# Antibody variants against y4bD/y4pK

The target is the uncharacterized protein y4bD/y4pK from *Sinorhizobium fredii*.

Target sequence: MRIEFEVTHPFHPWRGQRFVLSTRKQNWGEDRVMFYDADGRLRSLLASWTDVAAPDVFIQIAAGRSFVRPDDLATLAALIEQIERSHGG

Starting antibody Fv, numbered sequentially along each chain: VH: EVQLVQSGAEVKKPGESLKISCKGSGYNFKTSMIGWVRQMPGKGLEWMGIIALDINVIRYSPSFQGQVTISADKSISTAYLQWSSLKASDTAMYYCARYLNVPELGKSNDYWGQGTLVTVSS VL: QSVLTQPPSVSGAPGQRVTISCTGSSSNIGGFFDVHWYQQLPGTAPKLLIYGWKNRLSGVPDRFSGSKSGTSASLAITGLQSEDEADYYCQSFDESLEIYVFGGGTKLTVL

The two are predicted to dock like this:
């Protein structure tokens, strides 16, 4: 199942653009959406900056797995690590 | 063609008020974003703030919060930058700029007004 | 805090290649935000050269190019010409401040 969201933060560079959700992550109270832009690059936003609904367990199960390309896993891990340092810091 | 035309140069004294303008034409002004940028003499560009005209929301840089007022009159396609009490340190060139709406690549300042020179001296 | 750091100046002789760096952090360039480059010729308003880190605006010569890696971006100018003498600024969105930010600017001198 394809889940789409719109960027809603008034001043975000991508405001008003819609993307397909790849995965949604929560780390210590921070809720982020991961997605691929038109160039195939992995992007990240706070979920509160989008109209993505709070995850419903049944919707996530029915949608199947979120997919992050193997090459992007290191990038994702680095981003999460930076966010954790910022909150710890 | 897209144009941003700013009001003329101003010479003011400290303590005076001032409102400068930026009129857009050649595009849909009401659905765009207008940013304001300061350039002090011999210095770099400083982002001051932005107005999202479709939802009338304003965001200021922390350095400028409470120092200036950004506003607009959509009926005449004009954005404003306003001081209630000028200081000598407000002497600078002030630019308005439209943000480029390139959905797949984000937004950037794609067109700039010609600038408004504000001189504040006693 | 300085958000985007650029060298204050760079120089090159005509025909040479120069690069201008723009160093940010994970809250802007490193957070997957694009980088834009502006040229400001003496006595004029800035103009957009490169958007989305690599895309030249219409009318910009192909000797201008952008690149991005990690928390940094670069503007490269090959075949340097006297008319390239200007100030150059990078720009990105900062997620932490929720605002657009400029680099401090780089004065390019053509020798």
């Amino acid at each position: 199942m394809r889940i789409e969201f719109e960027v809603t933060h008034p001043f975000h560079p991508w405001r008003g653009q819609r993307f397909v959700l790849s995965t949604r992550k929560q780390n210590w109270g921070e809720d982020r959406v991961m997605f691929y832009d038109a160039d195939g690059r992995l992007r990240s936003l706070l979920a509160s900056w989008t109209d993505v609904a709070a995850p419903d367990v049944f919707i996530q199960i029915a949608a199947g797995r979120s997919f992050v390309r193997p090459d992007d896993l290191a990038t994702l891990a680095a981003l999460i690590e930076q966010i954790e340092r910022s909150h710890g810091g | 063609e897209v144009q941003l035309v700013q009001s003329g140069a101003e010479v003011k004294k400290p303590g005076e008020s001032l409102k400068i303008s930026c009129k857009g034409s050649g595009y849909n002004f009401k659905t765009s974003m207008i940013g304001w940028v300061r350039q002090m003499p011999g210095k770099g560009l400083e982002w001051m703030g932005i107005i999202a005209l479709d939802i009338n929301v304003i965001r200021y840089s922390p350095s400028f919060q409470g120092q200036v007022t950004i506003s607009a009159d959509k009926s005449i396609s004009t954005a404003y930058l306003q001081w209630s009490s000028l200081k000598a340190s407000d002497t600078a060139m002030y630019y308005c700029a439209r943000y480029l709406n390139v959905p797949e690549l984000g937004k950037s300042n794609d067109y700039w007004g010609q600038g408004t020179l504000v001189t504040v001296s006693s | 805090q300085s958000v985007l750091t650029q060298p204050p100046s760079v120089s090159g002789a005509p025909g040479q290649r120069v690069t201008i760096s723009c160093t940010g952090s994970s809250s802007n360039i490193g957070g997957f935000f694009d980088v834009h480059w502006y040229q400001q010729l003496p006595g004029t308003a800035p103009k957009l050269l490169i958007y989305g880190w690599k895309n030249r605006l219409s009318g910009v010569p192909d000797r201008f190019s952008g690149s991005k890696s990690g928390t940094s971006a670069s503007l490269a100018i090959t075949g340097l010409q006297s008319e390239d003498e200007a100030d150059y600024y990078c720009q990105s969105f900062d997620e932490s401040l929720e605002i657009y930010v400029f680099g401090g600017g780089t004065k390019l001198t053509v020798l």

All structures and binding effects described here are computed rather than measured.

## Heavy Leu105Tyr

Heavy Leu105Tyr appears neutral for predicted binding. The leucine has no stable target contact, whereas tyrosine hydrogen-bonds to target Asp39. Heavy Glu104 also gains contacts, but heavy Val57 leaves target Pro10. The added contacts bring no clear advantage, and the starting design remains the reference for comparison.

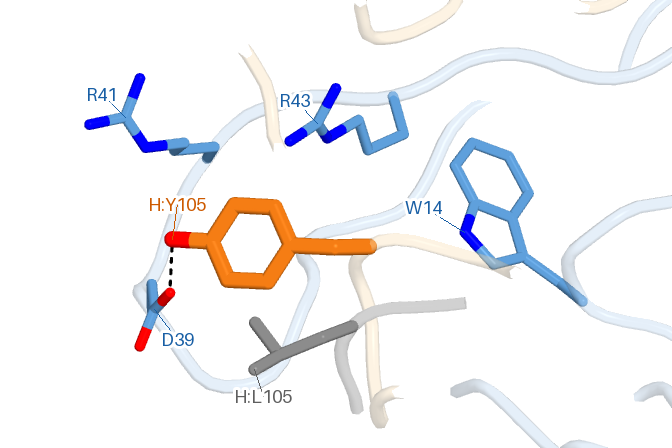
Heavy Leu105Tyr, with the old side chain gray, the new one orange, and target Trp14, Asp39, Arg41 and Arg43 blue. Each close-up shows one of several predicted models, with close polar atoms joined by dashes; the discussion ignores those that don't recur across predictions.

## Light Glu95Leu

For light Glu95Leu, the predicted outcome is a loss of affinity. This CDR-L3 glutamate forms a salt bridge with target Arg32 and rests against Trp49. Leucine cannot supply the charge, which may explain why the variant has no reliable bound structure.

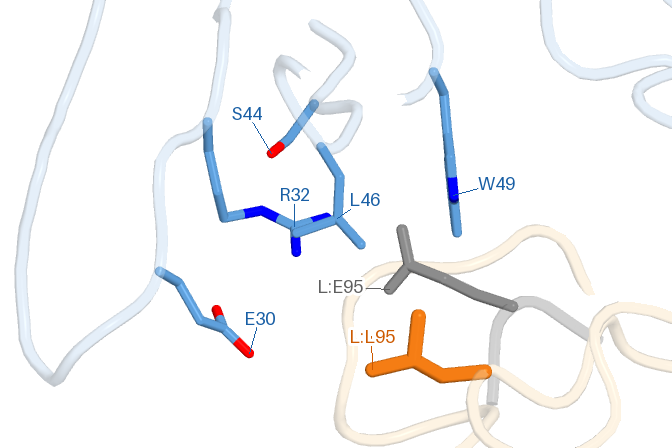
Light Glu95Leu beside target Arg32, Leu46 and Trp49.

## Heavy Gly106Trp and light Ser26Leu

Heavy Gly106Trp with light Ser26Leu leaves the modelled grip about as it was. Neither original residue engages the target steadily. The tryptophan only grazes the surface around target Trp14, while the leucine meets target Gln82. Elsewhere, hydrogen bonds are gained and packing is lost, perhaps in balance.

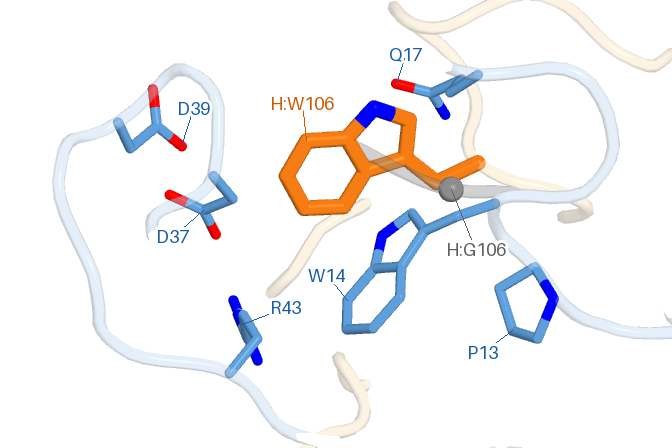
Heavy Gly106Trp near target Pro13, Trp14, Gln17 and Asp39.

## Heavy Gly106Tyr, light Trp53Asn and light Glu95Phe

Together, heavy Gly106Tyr, light Trp53Asn and light Glu95Phe appear to hurt predicted binding. In the reference, light Trp53 lies against target Arg41 and light Glu95 pairs with target Arg32. The variant cannot be placed with confidence. Losing the salt bridge is a plausible cause, although the edits are not separated.

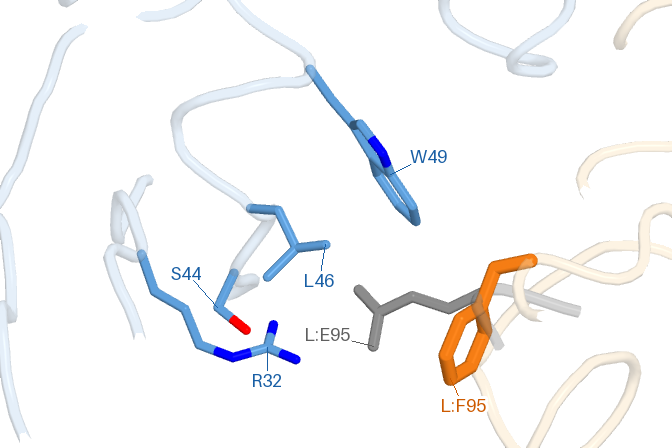
Light Glu95Phe with target Arg32, Ser44, Leu46 and Trp49.

## Heavy Arg59Asn and light Glu95Asp

For heavy Arg59Asn with light Glu95Asp, the prediction is lower affinity. No dependable complex emerges. Aspartate keeps the charge but may be too short to reach target Arg32, while asparagine may forfeit the packing of heavy Arg59 against target Phe11.

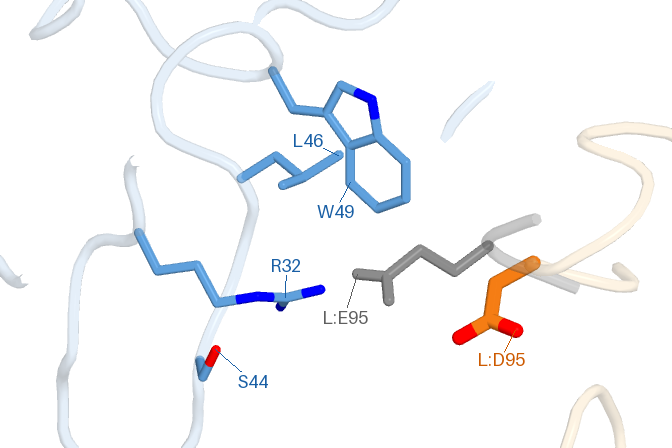
Light Glu95Asp near target Arg32 and Trp49.

## Light Phe93Val

Light Phe93Val loosens the binder's predicted hold. The CDR-L3 ring lies against target His12, Pro13 and Trp49, whereas the valine variant has no well-defined placement. A small, branched side chain probably cannot span these rings.

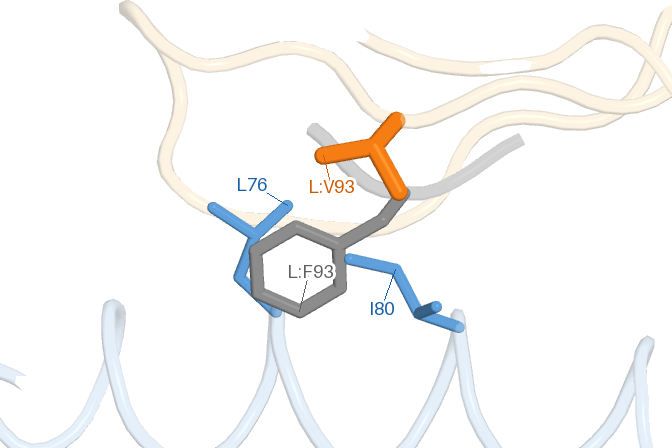
Light Phe93Val with target Leu76 and Ile80, the old binder overlaid on the new pose.

## Heavy Ala52Ile and Glu104Tyr

Heavy Ala52Ile and Glu104Tyr appear to impair computed binding. Alanine sits against target Phe11, while the glutamate has no steady partner. Isoleucine may crowd Phe11, but the variant's geometry is uncertain and either edit could be responsible.

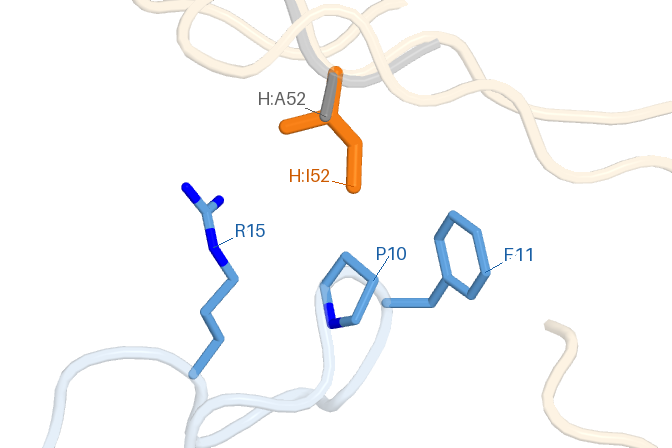
Heavy Ala52Ile with target Pro10, Phe11 and Arg15, the old binder overlaid on the new pose.

## Light Trp53Asn

For light Trp53Asn alone, the predicted outcome is a slight gain of affinity. The CDR-L2 tryptophan packs against target Arg41, which asparagine scarcely reaches, so the contacts do not explain the gain. This variant becomes the reference.

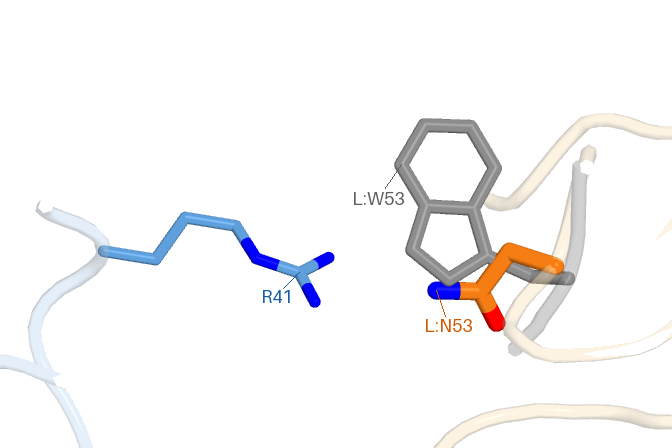
Light Trp53Asn beside target Arg41, the old binder overlaid on the new pose.

## Light Phe33Glu and Asn53Trp

Light Phe33Glu and Asn53Trp greatly tighten the modelled grip. In CDR-L1, glutamate keeps phenylalanine's contact with target His12 and adds a hydrogen bond to it. Light Trp53 again meets target Arg41, and light Tyr100 regains its hydrogen bond to the target Phe11 backbone.

Because position 53 reverts, this new reference differs from the start only by light Phe33Glu. Its advantage over the start therefore belongs to glutamate, plausibly because it offers histidine a polar partner.

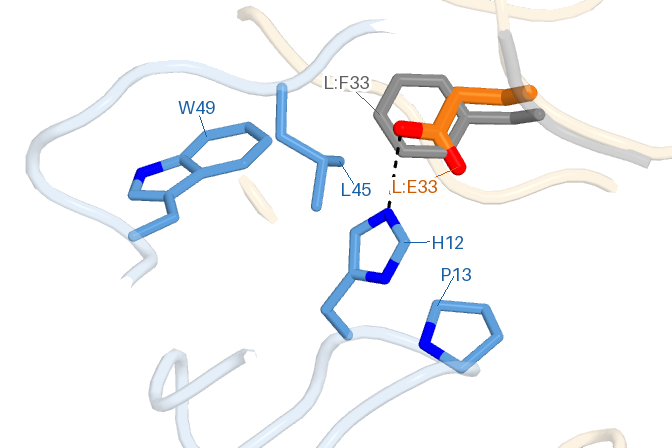
Light Phe33Glu with target His12, Pro13 and Trp49, the old binder overlaid on the new pose.

## Heavy Val57Glu, heavy Pro103Arg and light Phe32Gly

Heavy Val57Glu, heavy Pro103Arg and light Phe32Gly probably hurt predicted binding. The heavy positions keep their respective contacts with target Phe11 and Gln17. Glycine preserves the backbone hydrogen bond to target Arg43 but loses the ring's packing against Arg43 and Ser44, a possible source of the cost.

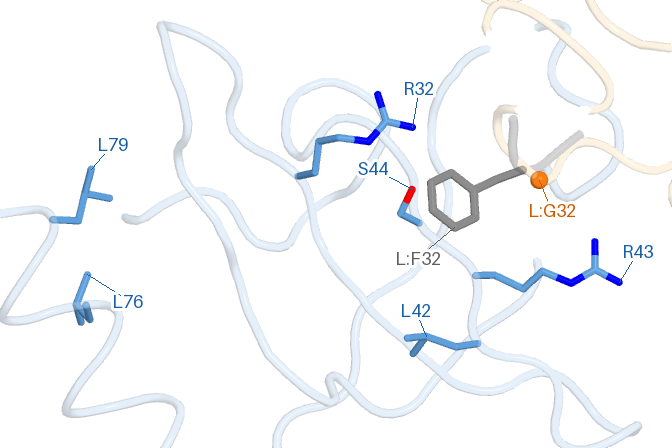
Light Phe32Gly near target Leu42, Arg43 and Ser44.

## Heavy Ile50Leu and light Gly31Phe

For heavy Ile50Leu with light Gly31Phe, the prediction is a large loss of affinity. Leucine still meets target Phe11, and the previously unengaged light position 31 gains a backbone hydrogen bond to target Arg43. However, the binder shifts: light Phe32 stops packing against target Arg43 and Ser44, and light Glu33 loses its hydrogen bond to target His12. These losses likely outweigh the new contacts.

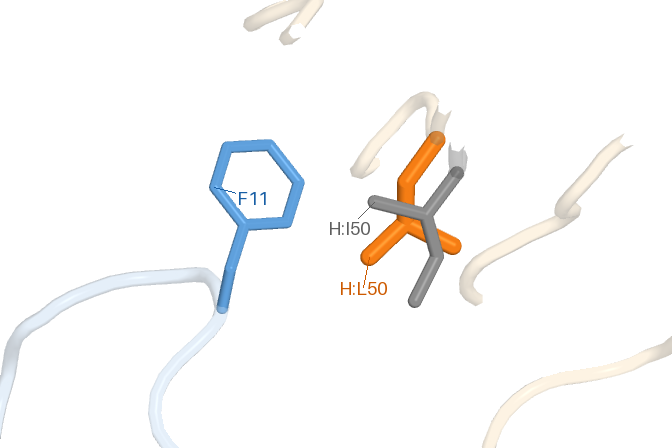
Heavy Ile50Leu beside target Phe11.

## Heavy Asn101Tyr and light Phe93Leu

Heavy Asn101Tyr and light Phe93Leu sharply loosen the predicted hold. In the reference, the asparagine hydrogen-bonds to the target Arg15 backbone, and the phenylalanine contacts target His9, His12, Pro13 and Trp49. The variant yields no trustworthy arrangement, consistent with a need for the ring at light 93, though the heavy edit may contribute.

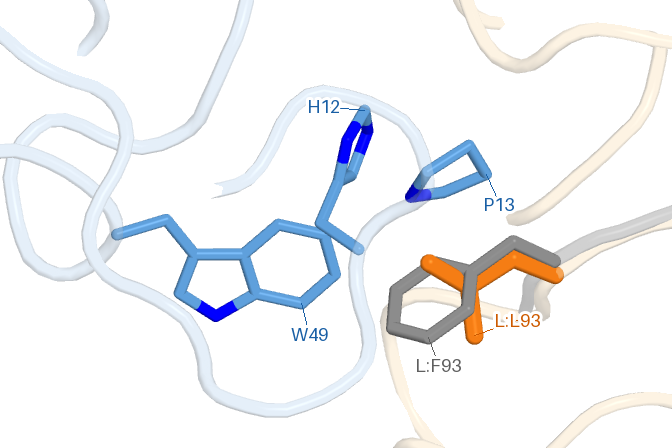
Light Phe93Leu with target His12, Pro13 and Trp49, the old binder overlaid on the new pose.

## Heavy Ile55Val and Val102Ile

Heavy Ile55Val and Val102Ile together appear neutral for computed binding. Shortening residue 55 leaves only a glancing contact with target Pro10. At 102, isoleucine keeps valine's backbone hydrogen bond with target Pro13 and its packing against Pro13 and Trp14. The reference is unchanged.

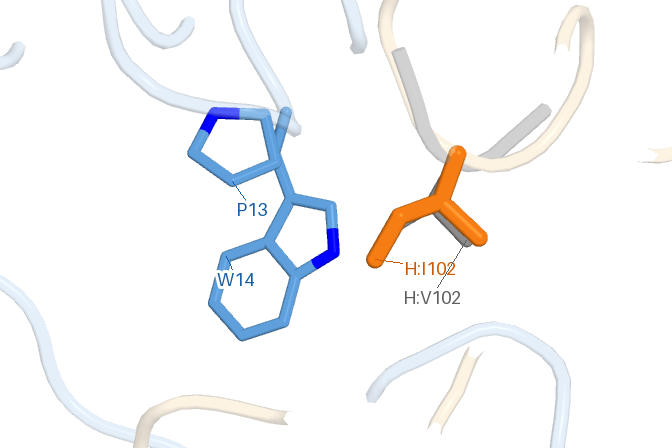
Heavy Val102Ile beside target Pro13 and Trp14.

## Heavy Ser108Thr, light Trp53Asn and light Glu95Phe

For heavy Ser108Thr, light Trp53Asn and light Glu95Phe, predicted affinity falls steeply. The new contacts cannot be assigned reliably. The serine has no steady target contact, and light Trp53Asn alone is tolerated in the starting design, so suspicion falls on losing the salt bridge to target Arg32.

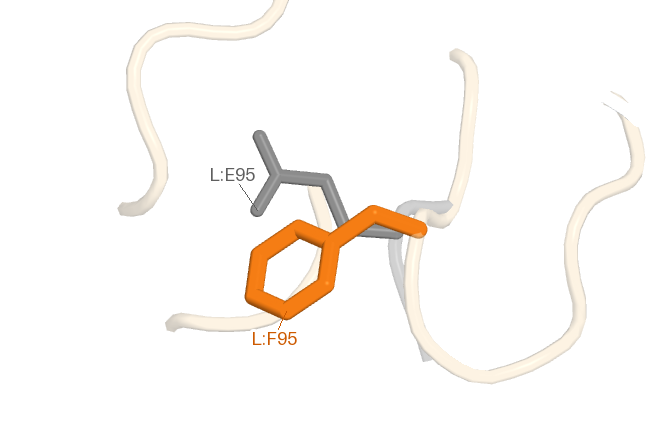
Light Glu95Phe, the old binder overlaid on the new pose, with no target residue near enough to draw.

## Heavy Pro103Tyr, light Gly31Asp and light Glu95Tyr

Heavy Pro103Tyr, light Gly31Asp and light Glu95Tyr greatly weaken the modelled grip. They replace a proline touching target Gln17, an unengaged glycine and the acidic partner of target Arg32. No convincing complex results, as with every other replacement of light Glu95, although that edit is not isolated here.

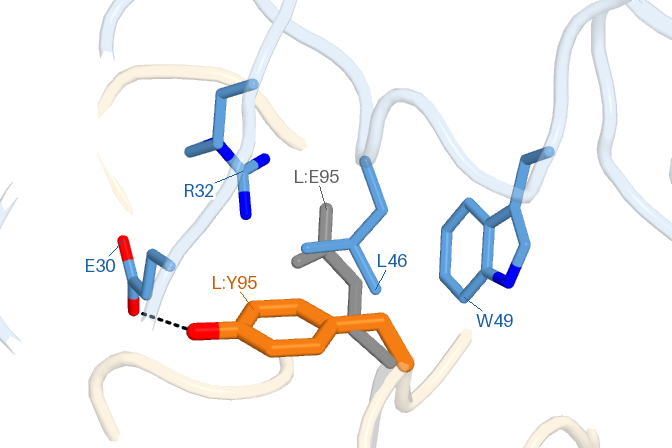
Light Glu95Tyr with target Glu30, Arg32 and Trp49, the old binder overlaid on the new pose.

## Heavy Val102Ile, heavy Pro103Ser and light Asn55Lys

Heavy Val102Ile, heavy Pro103Ser and light Asn55Lys appear to help predicted binding. Isoleucine preserves the contacts with target Pro13 and Trp14, while serine retains little of proline's contact with target Gln17. Lysine replaces an unengaged asparagine and forms a salt bridge with target Asp39. That pairing is an attractive explanation, but no variant tests it alone. All three edits enter the reference.

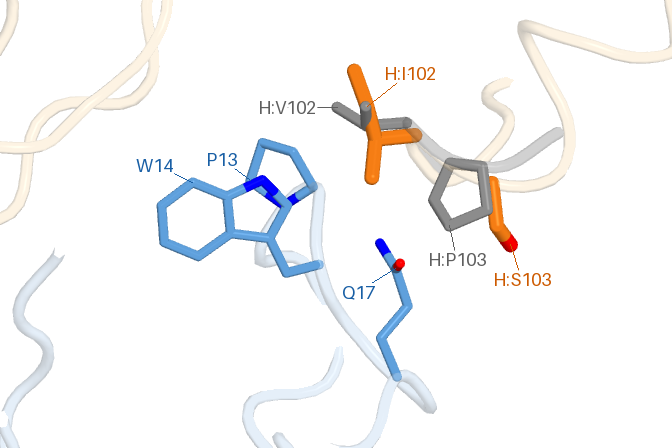
Heavy Val102Ile and Pro103Ser with target Pro13, Trp14 and Gln17.

## Heavy Ile55Val

For heavy Ile55Val alone, the prediction is a probable loss of affinity. Valine only brushes target Pro10, against which isoleucine packs. Light Glu98 also loses packing with target His9, and light Lys54 and Lys55 approach the like-charged target Arg41. Poorer packing may carry a cost that heavy Val102Ile masks in the earlier pairing. The edit is not retained.

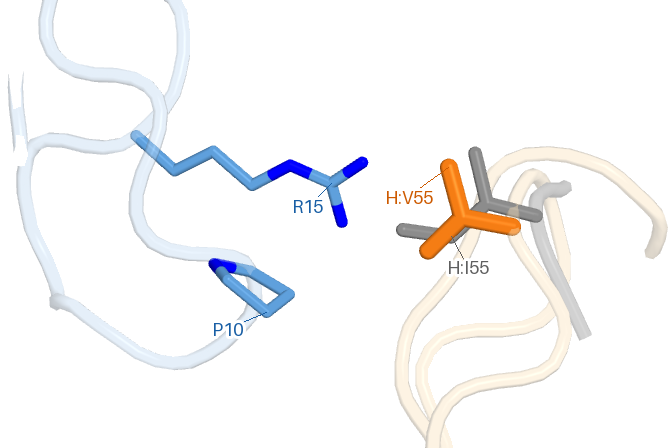
Heavy Ile55Val near target Pro10 and Arg15.

## The design with light Phe33Glu and Asn55Lys, heavy Val102Ile and Pro103Ser

The best design carries these four edits and is predicted to bind far better than the start, with moderate confidence in its modelled interface.

Final sequence: VH: EVQLVQSGAEVKKPGESLKISCKGSGYNFKTSMIGWVRQMPGKGLEWMGIIALDINVIRYSPSFQGQVTISADKSISTAYLQWSSLKASDTAMYYCARYLNISELGKSNDYWGQGTLVTVSS VL: QSVLTQPPSVSGAPGQRVTISCTGSSSNIGGFEDVHWYQQLPGTAPKLLIYGWKKRLSGVPDRFSGSKSGTSASLAITGLQSEDEADYYCQSFDESLEIYVFGGGTKLTVL

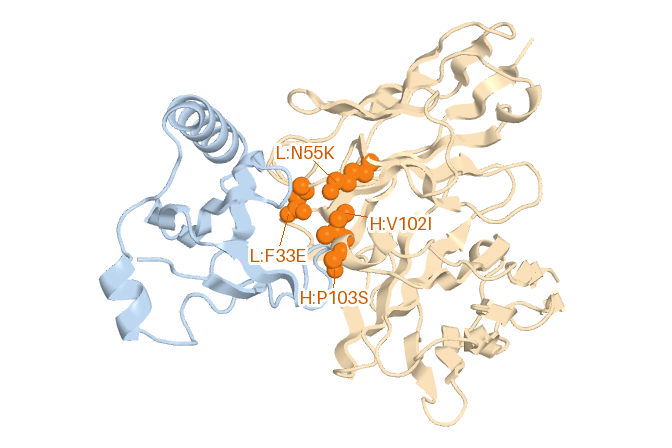
The final complex, with the target pale blue, the binder pale orange and side chains differing from the start as orange spheres.

The predictions favor a binder that encloses the target loop from His9 to Arg15. The clearest preferences are glutamate at light 33 for target His12, an aromatic ring at light 93 against target Pro13 and Trp49, and, beyond that loop, glutamate at light 95 for target Arg32. Heavy Met33, Ile50, Ala52, Val57 and Arg59 surround target Phe11, heavy Ile55 covers target Pro10, and heavy Asn101 and Ile102 hydrogen-bond to the loop's backbone.

Complementary charges complete the modelled site, though none is tested alone: heavy Asp54 with target Arg15, light Asp34 with target Arg43, and light Lys55 with target Asp39. The ring of light Phe32 is probably worth keeping. The predictions disfavor replacing light Glu95 or making light Phe93 aliphatic and, less certainly, shortening heavy Ile55 or adding bulk at heavy 52 or light 31.